Engineer: Which surface of the target, an outer membrane lipoprotein from Afifella, does this 63-residue minibinder cover?

The target sequence is MHTRYITAAVLLSAAFLAGCQTGIGGREISSPVEGRWMSSDRVFVSTFSNGAMTTEDAKTGAQLATGSYNMAGPQTVEISWYSIATKQQRAATCTLAGSSSMTCRQPGASFTLHRV

The starting binder is NNKKEKIKEIKEEIEALKKILAALREAEKNGASGYELDMNLARTEVKIKDLEEELEELEEEEN

Structure prediction before any mutation:
């Protein structure tokens, strides 16, 4: 019935349809920690997604830990993980340094993650 | 044959990894803790387990 919208419909339908399901590139993700982050020695990869954190062996993909995160400020994230090997719950506070690095501190130690 | 050489290499790698694991556990006993220790312990244990499974499969095929 509304075929008179065809010129606008061609443009709008392409934009409307193509954009709705794309979760990568086309959407502006608001969380600064979302994505994949590698340890400085490039042995471990941590993935941050929807409040969950997992850490894997970068070479084999074997799961090493699972956990969670939440933002404590615009550039501050608190992470926690359960280590299967040590059977202990651990936590660290991380501060973002630019868009591709964060430094994490925990009692007696610190480590750095780099976005990949 | 190549399979026997691979079995030997896997056994040697398992023994080397067990020495690394013992060193990591000693560090834990002496108060080391943190993200990197946790992940290295897990990685070493998983790799030993995977190699032991591969070894078992190869030794079953040798029958």
């Amino acid at each position: 019935m509304h075929t008179r919208y065809i010129t606008a419909a061609v443009l709008l339908s392409a934009a409307f349809l193509a954009g709705c399901q794309t979760g990568i590139g086309g959407r502006e993700i608001s969380s600064p920690v979302e994505g994949r982050w590698m340890s400085s020695d490039r042995v471990f990869v941590s993935t941050f997604s929807n409040g969950a954190m997992t850490t894997e062996d970068a070479k084999t993909g074997a799961q090493l830990a699972t956990g969670s995160y939440n933002m404590a400020g615009p550039q501050t994230v608190e992470i926690s993980w359960y280590s299967i090997a040590t059977k202990q719950q651990r936590a660290a506070t991380c501060t973002l340094a630019g868009s591709s690095s964060m430094t994490c501190r925990q009692p007696g130690a610190s480590f750095t993650l780099h976005r990949v | 044959n190549n399979k026997k050489e691979k079995i030997k290499e896997i056994k040697e790698e398992i023994e080397a990894l067990k020495k690394i694991l013992a060193a990591l556990r000693e560090a834990e006993k002496n108060g080391a803790s943190g993200y990197e220790l946790d992940m290295n312990l897990a990685r070493t244990e998983v790799k030993i387990k995977d190699l032991e499974e591969e070894l078992e499969e190869l030794e079953e095929e040798e029958n």

Analyst: It covers a face of strands and adjoining loops, mainly through its second helix. On the target, F44, L64, W81 and F111 offer hydrophobic surface, with charged D41, D57 and R90 nearby. All structures here are computed, and each effect comes from comparing modelled interfaces, not from measurement.

Engineer: With the start as the incumbent, our best design so far, what does Y35D+L41F do?

Analyst: Computed binding goes down sharply. Binder Y35 lies against target W81 and F111 and hydrogen-bonds to S46, while binder L41 only grazes target A85 and T86. The variant has no reliable pose. A charge beside aromatic rings is a plausible cause, but the swaps aren't separated.

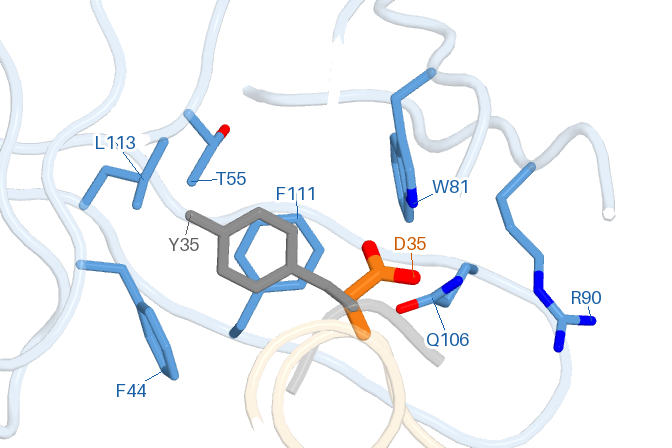
Y35D overlaid on the incumbent's pose, with the old side chain gray, the new one orange and target residues, including W81 and F111, blue. In every panel, a dashed line is a polar contact in that particular model; only those that persist from model to model count as bonds in the text.

Engineer: What about N1M+E28Y?

Analyst: That is a predicted gain, and it becomes the incumbent. Binder position 1 has no lasting target contact either way. In the first helix, E28 only brushes target T86, whereas Y28 rests on A85 and T86, so the ring probably helps by covering that loop. Binder Y35 also picks up target M53 and T55, though some packing elsewhere is lost.

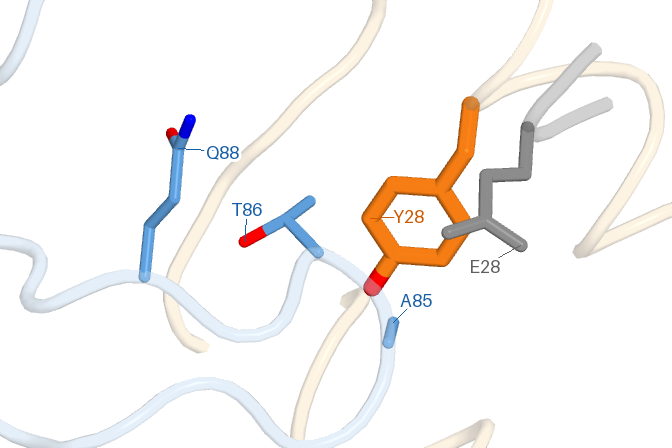
E28Y beside target A85, T86 and Q88.

Engineer: How does Y35L+E36Y+D38W+N40L fare?

Analyst: It brings a large predicted loss. In the incumbent, binder D38 hydrogen-bonds to target W81 and S83, binder Y35 and E36 both lean on target F111, and binder N40 skims target F44. No dependable pose emerges afterward. Tryptophan may be too bulky for the aspartate's polar site, but any of the swaps could contribute.

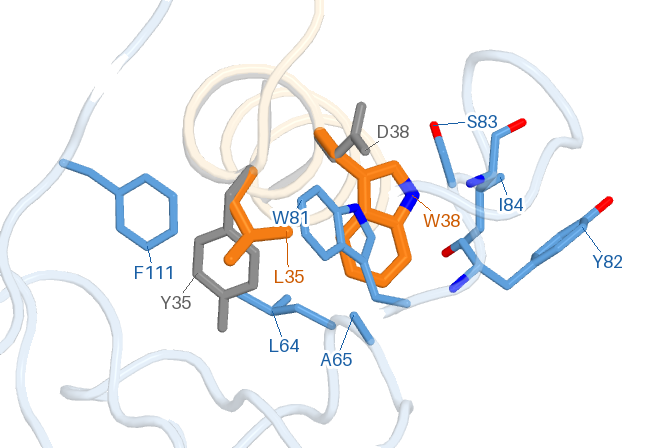
Y35L and D38W overlaid on the incumbent's pose, near target W81, S83 and F111.

Engineer: And A16E+Y28R, in the first helix?

Analyst: Computed binding falls steeply, leaving the pose uncertain. The binder gives up the ring that covers target A85 and T86. Binder A16 has no steady contact with the target, so any harm from glutamate there might come through the binder's own fold.

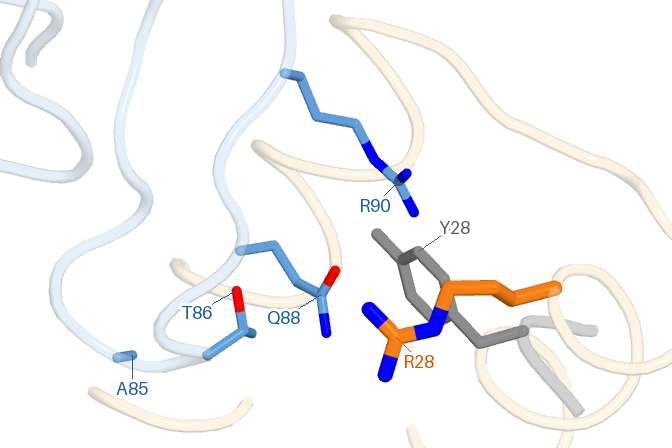
Y28R with target A85, T86, Q88 and R90.

Engineer: What happens with G34R+N40W?

Analyst: The pair gives a predicted loss. Binder G34, in the loop between the helices, barely reaches target W81 and Q106. Arginine there presses against target R90, putting like charges together. Binder W40 adds packing on target V43 and F44, but binder Y35 loses its contact with target M53 and its hydrogen bond to T55. Repulsion may outweigh the added packing.

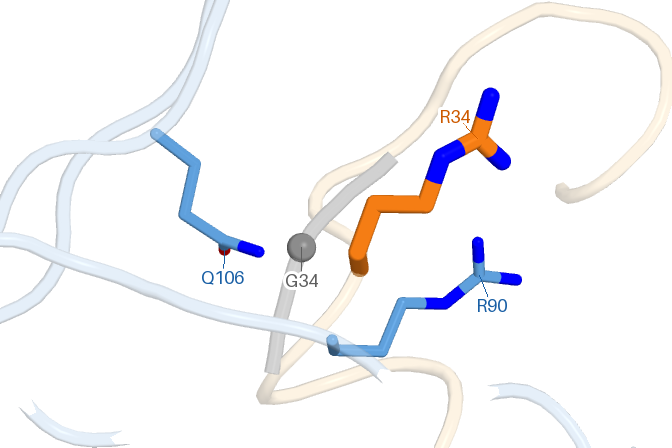
G34R near target R90 and Q106.

Engineer: Where does Y35Q+A42V+R43K+E45Q leave us?

Analyst: With computed binding far down. The swaps remove the binder's tyrosine from the target's aromatic patch, enlarge the alanine against target L64, and replace the arginine that forms a salt bridge with target D57. Binder E45 hardly meets target I84. With no trustworthy new pose, the blame can't be divided.

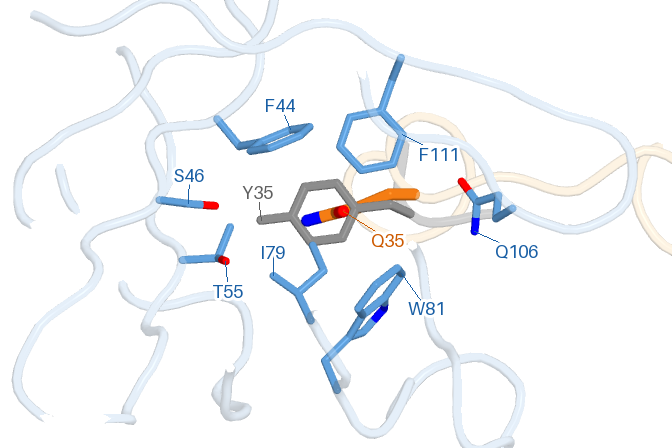
Y35Q among target F44, S46, W81 and F111.

Engineer: What does Y35L+M39Y give?

Analyst: A heavy predicted loss. Binder M39 fits among target F44, T55, L64 and A65, beside the site binder Y35 fills. The variant has no convincing placement. A rigid ring may not fit where flexible methionine does, or leucine may fill the neighbouring site poorly.

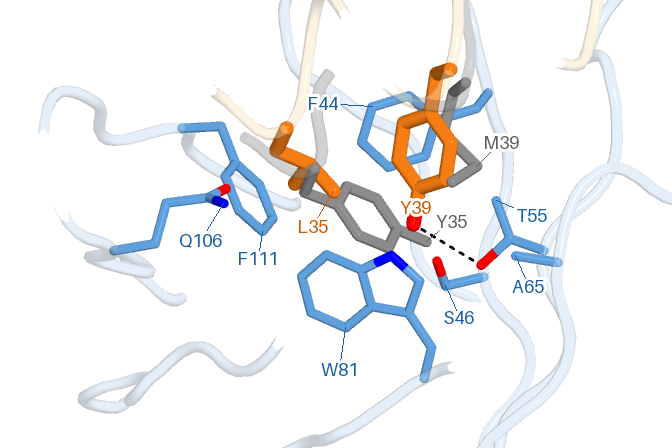
Y35L and M39Y with target F44, T55, A65, W81 and F111.

Engineer: What about A42D alone?

Analyst: Computed binding drops a long way, and this time the responsible swap is clear. Binder A42 sits against target L64, while the aspartate variant finds no reliable pose. The likely reason is that a larger, charged group must shed water to lie against leucine, which offers nothing in return.

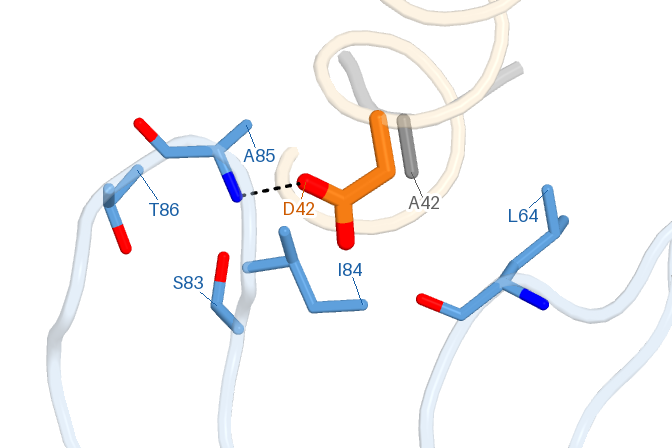
A42D near target L64, S83 and I84.

Engineer: How about N40R+E45S?

Analyst: Computed binding goes up, and both swaps join the incumbent. Where binder N40 only skims target F44, R40 forms a salt bridge with target D41 and lies along V43. Binder position 45 gives up its faint touch on target I84. The new charge pair looks like the source of the gain, though it isn't isolated.

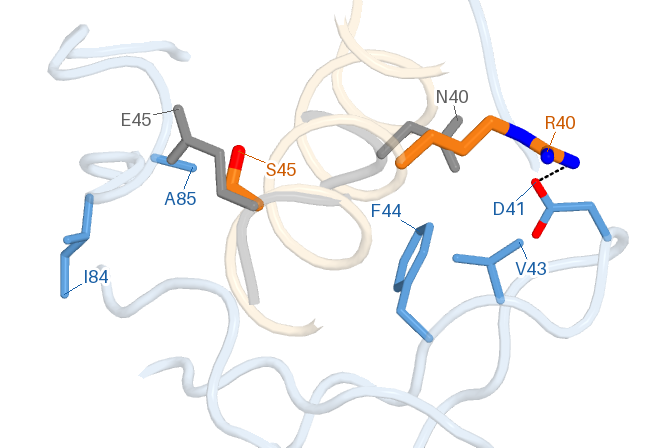
N40R and E45S with target D41, V43, F44 and I84.

Engineer: What does Y35M do by itself?

Analyst: It produces a large predicted gain and is carried forward. Binder M35 keeps the tyrosine's packing on target F44, M53, W81 and F111, along with the backbone hydrogen bond to Q106. The hydrogen bonds to target S46 and T55 disappear, so they are evidently dispensable. Binder E36 also shifts from target F44 toward D41. The contacts don't explain so big a gain, but an unbranched, flexible chain may settle more comfortably among the rings.

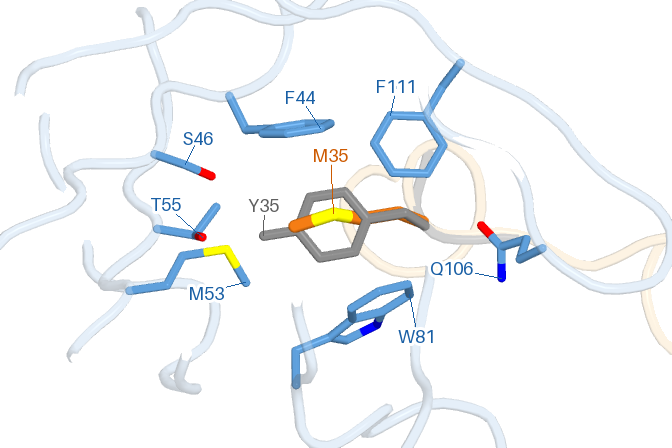
Y35M among target F44, M53, W81 and F111.

Engineer: And S33D+R43W?

Analyst: The predicted loss is severe, with no credible pose. Binder S33 hydrogen-bonds to the backbone of target P107, and binder R43 lies across target V43 and L64 while pairing with D57. Tryptophan cannot make that salt bridge, and aspartate is a poor partner for a backbone carbonyl, so either could matter.

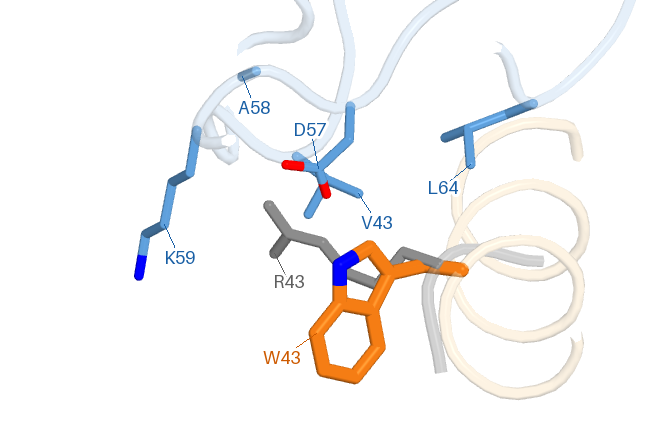
R43W with target V43, D57, K59 and L64.

Engineer: What comes of M35L+E36K+L41V+R43I?

Analyst: Computed binding goes down a great deal. Lysine might seem a good replacement for binder E36, which sits near the like charge of target D41. But the binder also loses its arginine at target D57, its methionine in the aromatic patch and its leucine against target A85. No pose is secure enough to tell whether the lysine helps.

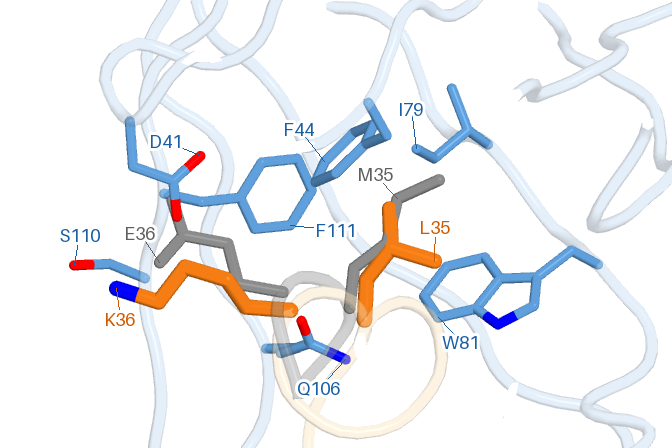
M35L and E36K near target D41, F44, W81 and F111.

Engineer: How does S33K+D38E+S45M+K47L compare?

Analyst: It is a predicted gain and takes over as the incumbent. Binder E38 gives up the aspartate's hydrogen bond to target W81 but keeps the one to S83, rests on T86 and forms a salt bridge with R90. Binder M45 now covers target A85, which binder Y28 leaves. Binder K33 loses the hydrogen bond to target P107, and binder position 47 stays clear of the target. Glutamate's reach and methionine's packing are both plausible contributors.

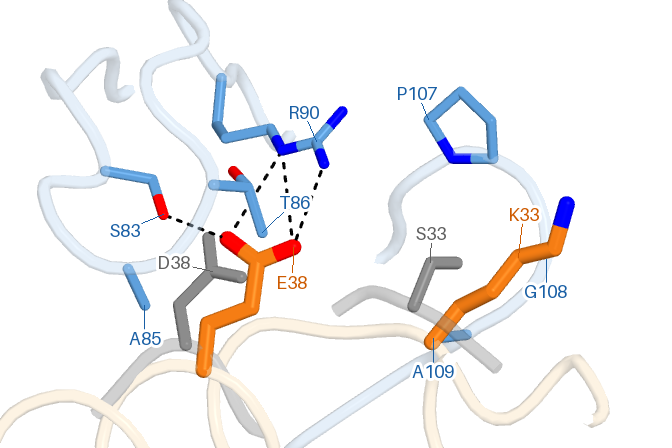
D38E and S33K with target S83, T86, R90 and P107.

Engineer: What about E38L+V46S?

Analyst: A large predicted loss follows. Binder L38 still touches target R90, but it can neither pair with the charge nor hydrogen-bond to S83. Binder V46 grazes target A62, Q63, L64 and I84, while serine brushes only A62, and binder A42 loses target I84. The missing polar contacts probably matter, though the thinner packing may too.

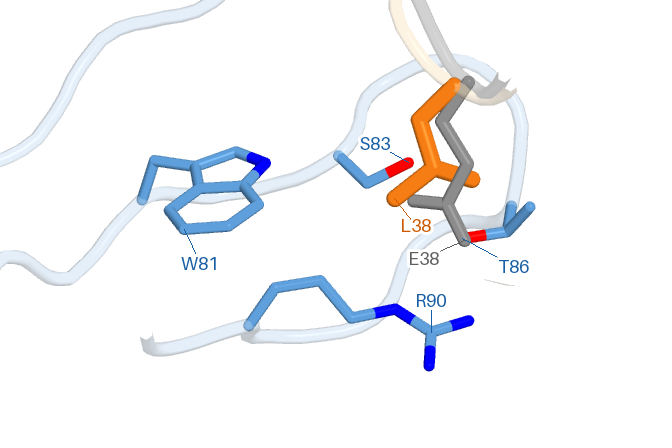
E38L with target W81, S83, T86 and R90.

Engineer: And E36D+E38D, which keeps both charges?

Analyst: Computed binding goes down markedly. Binder D36 stays near the negative charge of target D41 but loses its packing there and on F111. Binder D38 keeps the salt bridge with target R90 and hydrogen-bonds to W81, but lets go of S83 and T86. Length seems to matter as well as charge, although earlier incumbents carry D38, so it isn't ruled out by itself.

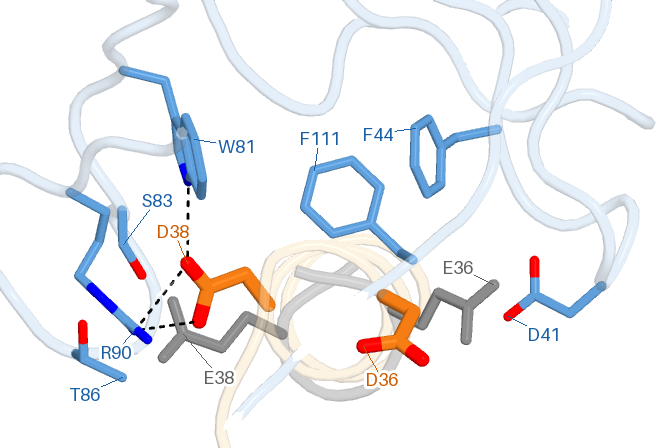
E38D and E36D with target D41, W81, S83, R90 and F111.

Engineer: What does E38Y+A42M do?

Analyst: It causes a steep predicted loss, and the pose becomes unreliable. Tyrosine removes the binder's charge partner for target R90, while methionine adds bulk where binder A42 meets target L64 and I84. Lost pairing, crowding or both could explain it.

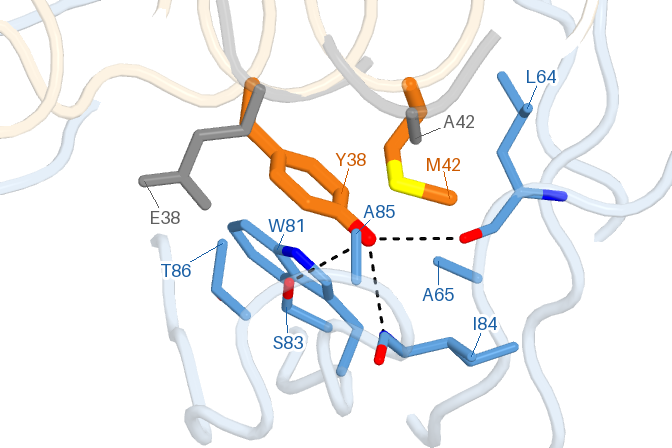
E38Y and A42M with target L64, W81, S83 and I84.

Engineer: Which design is best overall?

Analyst: The incumbent, which differs from the start by N1M+E28Y+S33K+Y35M+D38E+N40R+E45M+K47L. Its computed binding is far above the start's, and its interface is predicted with confidence.

The final sequence is MNKKEKIKEIKEEIEALKKILAALREAYKNGAKGMELEMRLARTMVLIKDLEEELEELEEEEN

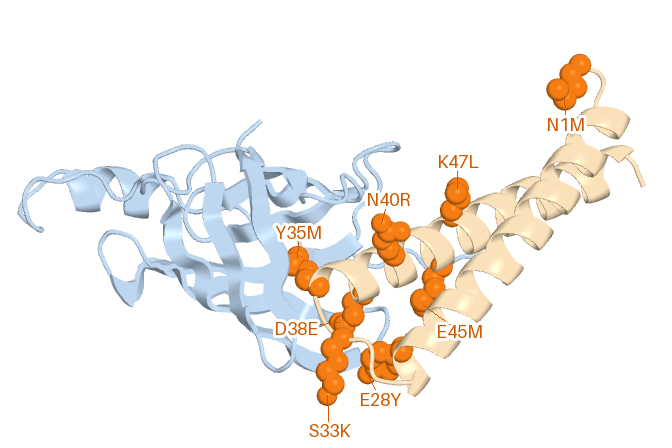
The whole final complex, with the target pale blue, the binder pale orange and side chains that differ from the start as orange spheres.

Engineer: So what does this target want from a binder?

Analyst: The predictions favor a helix with flexible hydrophobic side chains at its centre. That means methionine at binder position 35 against target F44, W81 and F111, methionine at 39 against F44, L64 and A65, and a small alanine at 42 against L64 and I84. Around these they favor long, complementary charges: binder E38 for target R90 and S83, binder R40 for target D41, and binder R43 for target D57. Binder E36 adds packing on target F111, while binder Y28, L41 and M45 cover the target's A85 and T86 loop.

The clearest thing to avoid is aspartate at binder position 42. Less certainly, since these swaps come in groups, the predictions disfavor leucine or small polar side chains at binder position 35, uncharged ones at 38, replacing the arginine at 43, shortening the glutamates at 36 and 38 together, and arginine at 34 beside target R90.